# Shaping a minibinder against an acyl-CoA thioester hydrolase

Our target was an acyl-CoA thioester hydrolase from Actinomycetes.

Target sequence: MTTVYEFTPRYLEVDMQGVMFNGWYLTYVDEAMTHFIDTRGVPYSRWQELGVDVQLAHADLDWKAGIGFGDRVQVPVRTTRIGTKSFTLEFEFRRGEDVACAVSVVYVVVSADGSGSTAIPPEIAAAIG

The site combined an exposed β-strand edge with a neighbouring helix, and we began with a 64-residue minibinder.

Starting binder: HIRRLPRVDITVVLESGTRVRVVTSDDGFKLDITTDYPEDAFKHNSEELREEVFEVLEYLFFLI

Predicted starting complex, target first:
Amino acid sequence: MTTVYEFTPRYLEVDMQGVMFNGWYLTYVDEAMTHFIDTRGVPYSRWQELGVDVQLAHADLDWKAGIGFGDRVQVPVRTTRIGTKSFTLEFEFRRGEDVACAVSVVYVVVSADGSGSTAIPPEIAAAIG
Amino acid sequence: HIRRLPRVDITVVLESGTRVRVVTSDDGFKLDITTDYPEDAFKHNSEELREEVFEVLEYLFFLI
């Protein structure tokens, strides 16, 4: 089952040329990632219970078109890699069939006590896989 | 509604160690963000990271 986040840009997020400012895309990526883990049954509170947190290690955003006020944007999210301590999610900001922005994010799992990176808990790896 | 920008290829290194590379061209806009996580395991609040990157983008778009 593909997890899809949906939003419409808010007035304040759109610039004078009628397009959503590039900086807001990361906010929506975080929202989409939050929605993804919620839907998969491992909400952020569960990560905390397991003694882990998640940190962005790398992100690549590639804009192909702008998104404007009034656009209904769908953001399908999928896991493309699960490593020992890290995983990759891919996000597509879509207006219908058109991809406006393609995003790839590498997340690293870290110990909640700040001691460093740690293995992905099996429960989380199973849920996002 | 594709925004057209001057040609830019710059890298900003933040105090946190995060590297932000912005590349613009006639073909589009790319953003590459790399944190310093593997070696120094500093935990970045996702909100703090987003705010840092947002500020960089605002500054760059204001200048160009």
């Amino acid at each position: 089952m593909t997890t899809v986040y949906e939003f419409t840009p808010r007035y304040l997020e759109v610039d004078m040329q009628g397009v959503m400012f590039n900086g807001w895309y990361l906010t929506y990526v975080d929202e989409a990632m939050t929605h993804f883990i919620d839907t998969r049954g491992v909400p952020y509170s569960r990560w905390q219970e397991l003694g882990v947190d998640v940190q962005l290690a790398h992100a690549d955003l590639d804009w192909k078109a702008g998104i404007g006020f009034g656009d209904r944007v769908q953001v399908p999210v999928r896991t493309t890699r699960i490593g020992t301590k890290s995983f990759t999610l891919e996000f597509e900001f879509r207006r219908g069939e058109d991809v406006a922005c393609a995003v790839s994010v590498v997340y690293v799992v870290v110990s909640a006590d700040g001691s460093g990176s740690t293995a992905i808990p099996p429960e989380i790896a199973a849920a996002i896989g | 509604h594709i925004r057209r920008l001057p040609r830019v290829d710059i890298t900003v290194v933040l105090e946190s160690g995060t590297r932000v590379r912005v590349v613009t061209s006639d073909d589009g806009f790319k953003l590459d963000i790399t944190t310093d996580y593997p070696e120094d395991a500093f935990k970045h609040n996702s909100e703090e990271l987003r705010e840092e990157v947002f500020e960089v983008l605002e500054y760059l778009f204001f200048l160009i």

The binder's third strand paired with the target strand running from A57 to W63, while its helix lay against target F21, L26 and D30. All structures and binding effects here were computed, and would need experiments to confirm them. Each mutant was compared with the best so far, the working design.

## 1. R50→N

Here's the takeaway for R50→N: predicted binding improved. On the binder's helix, arginine had touched target L26 and T27 and formed a salt bridge with D30. Asparagine kept the L26 contact and hydrogen-bonded to D30, as binder S46 now did too. Compact polar groups seemed to suit that acid, and we kept the mutation.

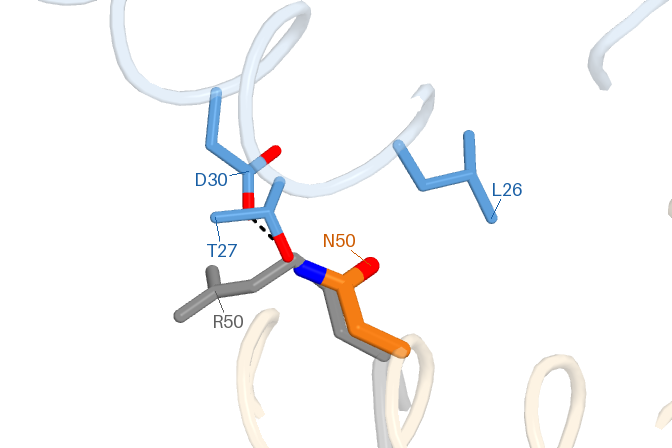
R50→N beside target L26, T27 and D30, with the old side chain gray, the new one orange and target residues blue. Dashes in these pictures mark polar contacts in a single prediction; the description keeps to bonds found in a majority of the models.

## 2. R3→Y/L57→W

The predicted effect of R3→Y/L57→W on binding was strongly negative. Binder R3 had no stable contact, whereas helix residue L57 had rested against target F21 and N22. Tryptophan may have crowded that spot, but the mutant could not be placed reliably, and neither mutation was tested alone.

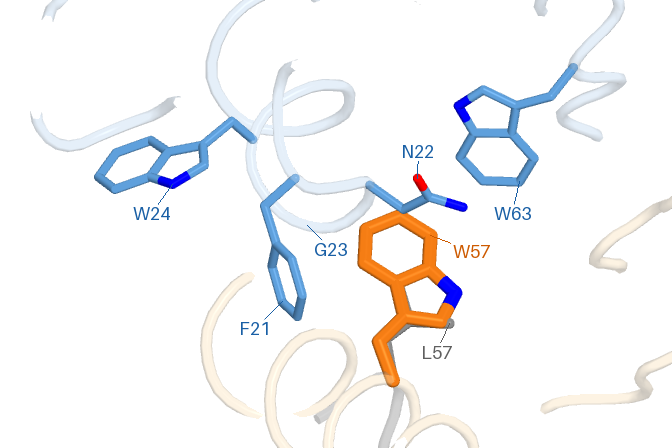
L57→W near target F21, N22, W24 and W63.

## 3. S46→A/N50→R

S46→A/N50→R rendered the binder far less potent in the prediction. It replaced both helix side chains that had hydrogen-bonded to target D30, and no dependable bound arrangement emerged. Losing those bonds together was a plausible cause.

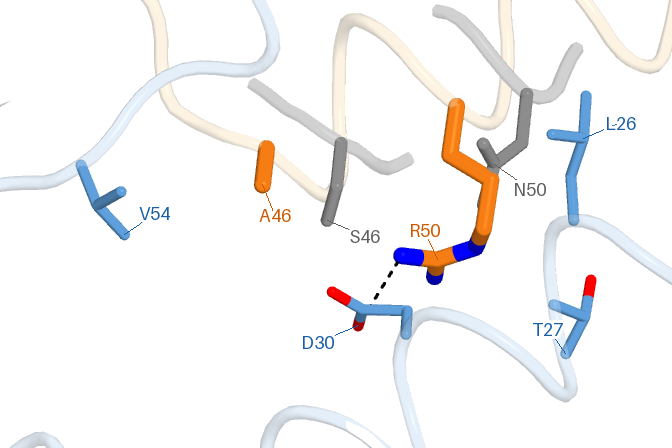
S46→A/N50→R near target L26, T27, D30 and V54.

## 4. I2→M/D32→N

Computed affinity following I2→M/D32→N turned out higher. In the binder's opening loop, methionine reached target W63, K64 and A65, where isoleucine had made no lasting contact. On the pairing strand, D32 had sat near another negative charge, target D60; asparagine instead hydrogen-bonded to D60 and H58. Binder R3 and K30 also gained salt bridges to target D15 and D62, respectively. Added packing or relieved repulsion could have helped, and both mutations went forward.

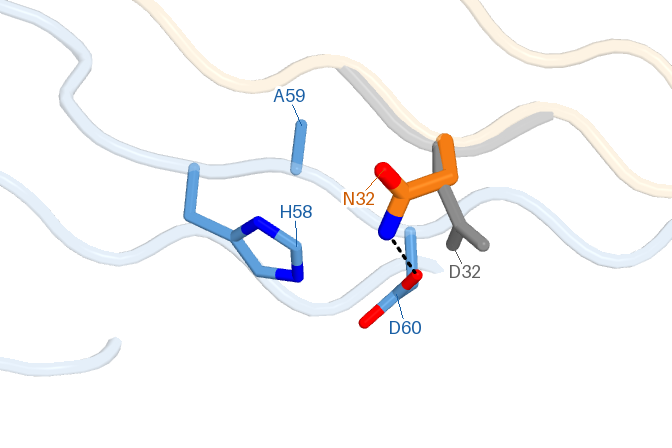
D32→N beside target H58, A59 and D60.

## 5. I33→E

Applied to this binder, I33→E was predicted to be highly detrimental. This strand isoleucine had nestled against target L26 and A59 while its backbone bonded to H58 and A59. With glutamate, no convincing complex emerged, perhaps because burying a charge against that nonpolar patch was too costly.

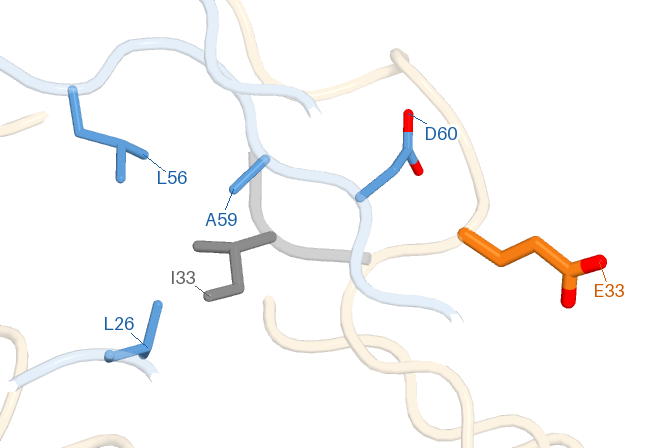
I33→E laid onto the earlier design's pose, near target L26, L56, A59 and D60.

## 6. I33→V/N50→F

To sum up I33→V/N50→F: predicted binding hardly moved. Valine preserved the backbone bonds but fell short of target L26 and A59. Phenylalanine covered target L26, T27 and D30, while the hydrogen bonds from binder positions 46 and 50 disappeared. New packing may have offset the losses, and the working design stayed unchanged.

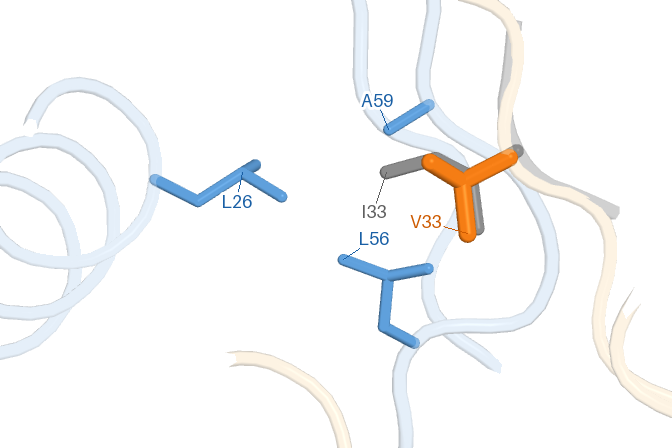
I33→V near target L26, L56 and A59.

## 7. T35→I

The takeaway for T35→I: predicted binding improved greatly. Threonine had bonded to the backbone of target L56 and A57. Now the binder shifted, and I35 took over the former role of I33, lying against target L26 and A59 with backbone bonds to H58 and A59. Binder L31 likewise replaced F29 as the backbone partner of target W63.

Notice what that meant: the strand pairing had slid by two residues. A nonpolar, β-branched side chain probably favored this alignment, and the mutant became our working design.

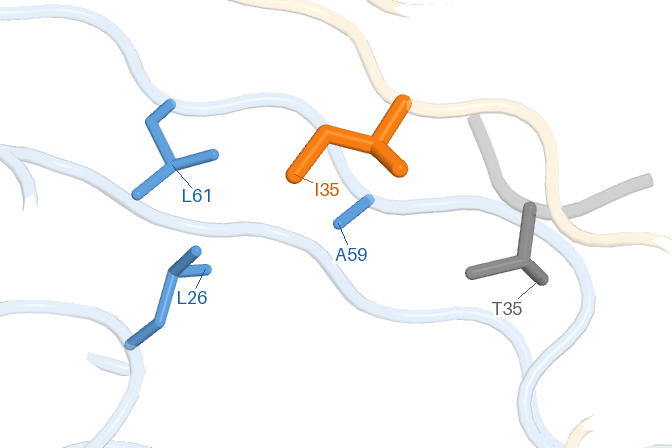
T35→I near target L26, A59 and L61, with the old binder laid onto the new pose.

## 8. V13→I/F29→Y

The modelled effect of V13→I/F29→Y on binding was negative. Position 13, in the binder's first strand, made no persistent contact either way. Loop residue F29 had only grazed target W63 and K64; tyrosine formed a backbone bond with W63 as the binder sat differently. That gained bond did not explain the decline.

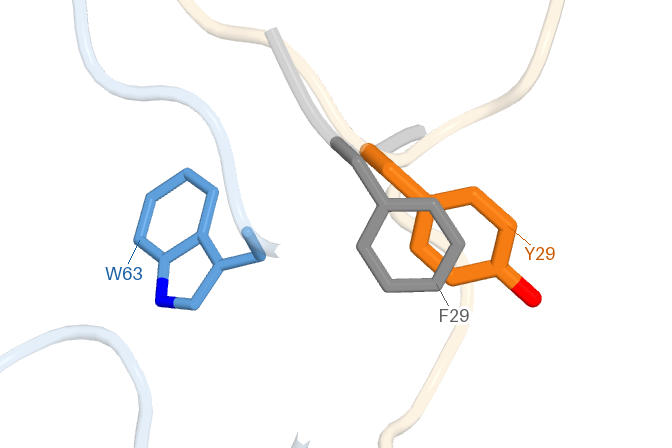
F29→Y beside target W63, with the old binder laid onto the new pose.

## 9. F42→Y/F61→I

F42→Y/F61→I left the binder with lower predicted potency. Loop residue F42 had leaned on target D53 and Q55, but tyrosine only brushed Q55. On the helix, position 61 traded target F21 for N22, giving up an aromatic pairing. Either loss might have mattered, as might contacts lost by binder H1 and T34.

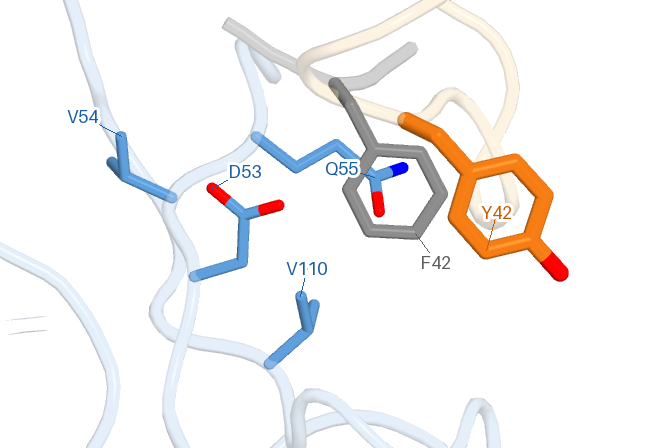
F42→Y near target D53, V54, Q55 and V110.

## 10. F61→H

Predicted affinity after F61→H turned out much lower. Histidine still touched target F21 and even added a hydrogen bond to D15, while binder H1 and Y37 lost contacts elsewhere. The likely lesson was that a polar ring could not replace phenylalanine's hydrophobic surface here.

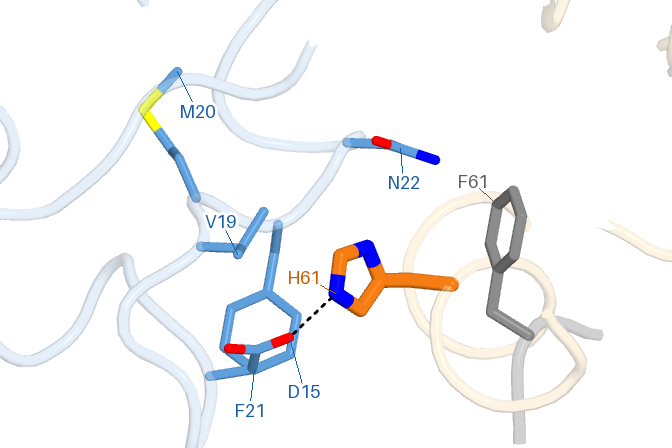
F61→H near target D15, V19, F21 and N22.

## 11. H1→S/V53→I

H1→S/V53→I was predicted to benefit binding. At the binder's tip, histidine had contacted target V19 and G66 and hydrogen-bonded to R95; serine merely skimmed the first two. Helix position 53 stayed against target L26, and binder K43 gained contact with target D30. The larger isoleucine may have fitted more snugly, but its contribution was not isolated. We carried both forward.

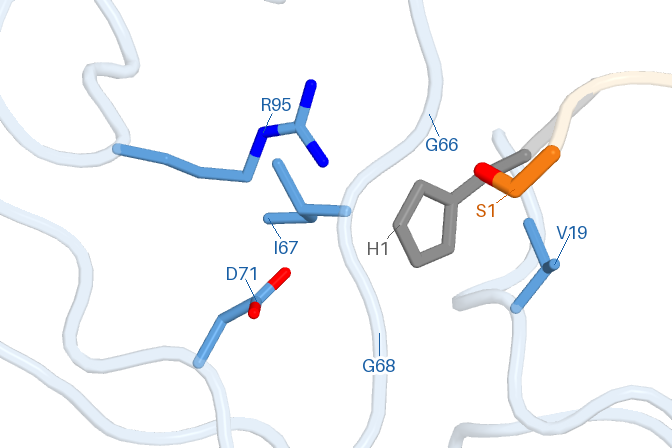
H1→S near target V19, G66 and R95.

## 12. Y37→Q

For Y37→Q, the direction of predicted binding was downward. Just beyond the binder's pairing strand, tyrosine had spread across target L56, A57 and H58. Glutamine kept the backbone bond to A57 and bonded to L56's backbone, but lost that packing. Binder E39 and A41 also lost backbone bonds, suggesting that the ring had helped seat the loop.

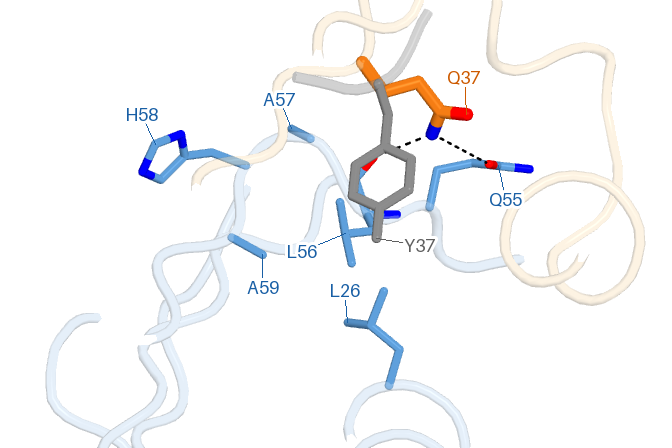
Y37→Q beside target Q55, L56, A57 and H58.

## 13. A41→K

The takeaway for A41→K: computed binding deteriorated. This loop alanine had paired its backbone with target L56. Lysine engaged target Q55 and V110 instead, and binder F42 left target D53 and Q55. The long side chain apparently rearranged a loop that had fitted better before.

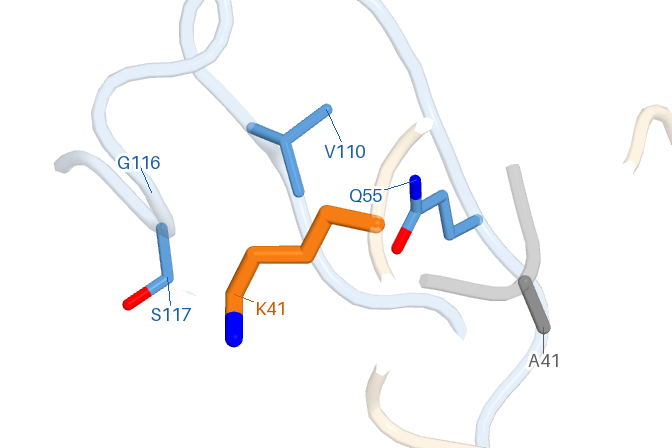
A41→K near target Q55 and V110, with the old binder laid onto the new pose.

## 14. L31→W/E58→F

The expected effect of L31→W/E58→F on binding was negative. Tryptophan kept the strand's backbone bond with target W63 but lost leucine's packing there. Phenylalanine touched target F21, as glutamate had, while binder L57 lost its hold on F21 and binder T34 left target H58 and D60. Extra bulk at either position may have displaced useful neighbours.

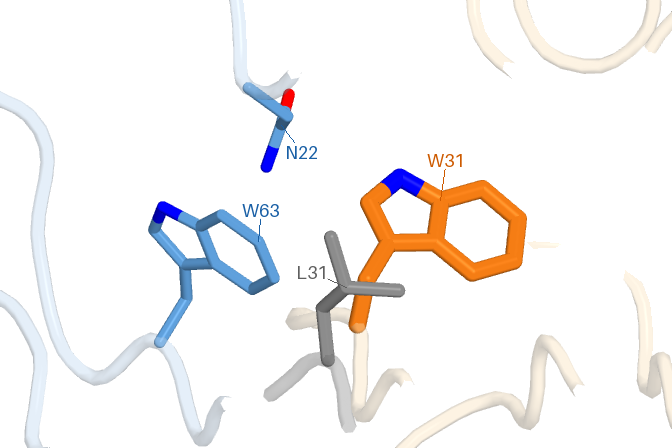
L31→W near target N22 and W63.

## 15. Y37→M

Y37→M rendered the modelled binder far less potent. The ring's contacts with target L56, A57 and H58 vanished, along with the backbone bond to A57. Methionine met only target Q55, with the binder repositioned. As with glutamine, a flexible chain seemed a poor substitute for the ring.

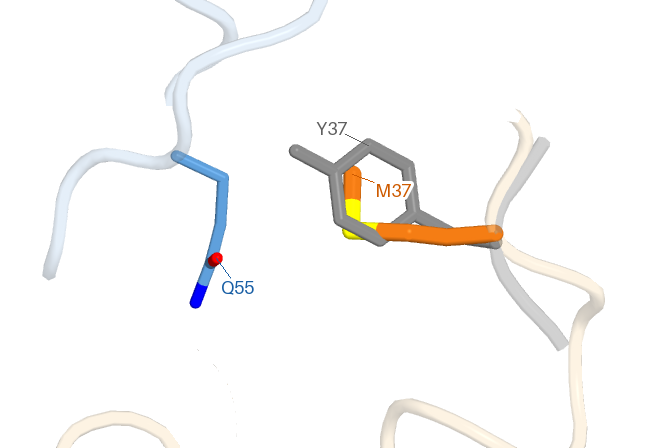
Y37→M beside target Q55, with the old binder laid onto the new pose.

## 16. I35→M

Computed affinity following I35→M came out lower. Methionine retained the backbone bonds and contact with target A59, but exchanged L26 for L61. Binder I33 lost its own packing against L61, and binder T34 slipped off target H58. Shape therefore appeared to matter here, beyond being nonpolar.

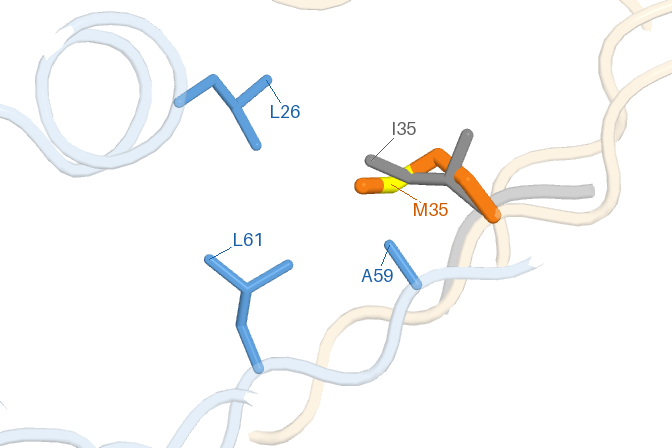
I35→M beside target L26, A59 and L61.

## 17. F42→Y/N50→R

Applied to the working design, F42→Y/N50→R was predicted to harm binding. The binder settled differently, with position 42 moving from target D53 and Q55 to V110 and G116. Position 50 left target L26 and D30 for a salt bridge with D53 and a bond to V54's backbone. Those new contacts apparently did not compensate, though neither mutation could be blamed alone.

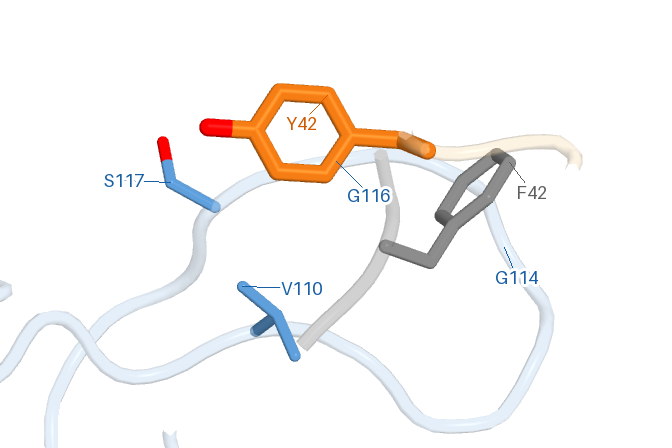
F42→Y near target V110, G114, G116 and S117, with the old binder laid onto the new pose.

## What the target wanted

The best design carried H1→S/I2→M/D32→N/T35→I/R50→N/V53→I and was predicted to bind far better than the starting binder.

Final binder: SMRRLPRVDITVVLESGTRVRVVTSDDGFKLNITIDYPEDAFKHNSEELNEEIFEVLEYLFFLI

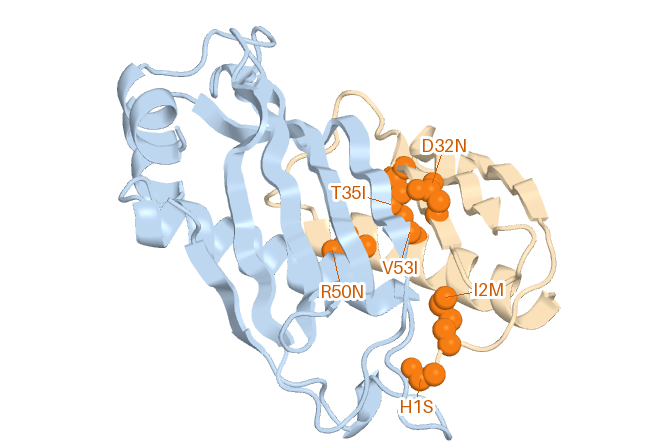
The whole final complex, with the target pale blue, the binder pale orange and side chains that differ from the start as orange spheres.

The predictions favored a binder strand paired along the target's exposed edge, with L31 and I33 against target W63 and, above all, branched, nonpolar I35 against target L26 and A59. Opposite target D60, they favored a design with neutral, hydrogen-bonding N32. In the following loop, they preferred aromatic Y37 and small A41, with F42 retained and K43 anchoring to the target's helix and V54.

On the binder's helix, the favored arrangement put small polar S46 and N50 at target D30, I53 at target L26, and hydrophobic F54, L57 and F61 around target F21. The predictions argued against a charge facing target L26 and A59, flexible replacements at binder positions 35, 37 and 41, and histidine at 61. More tentatively, since these came only in pairs, they disfavored tyrosine at binder position 42 and tryptophan at 31 or 57.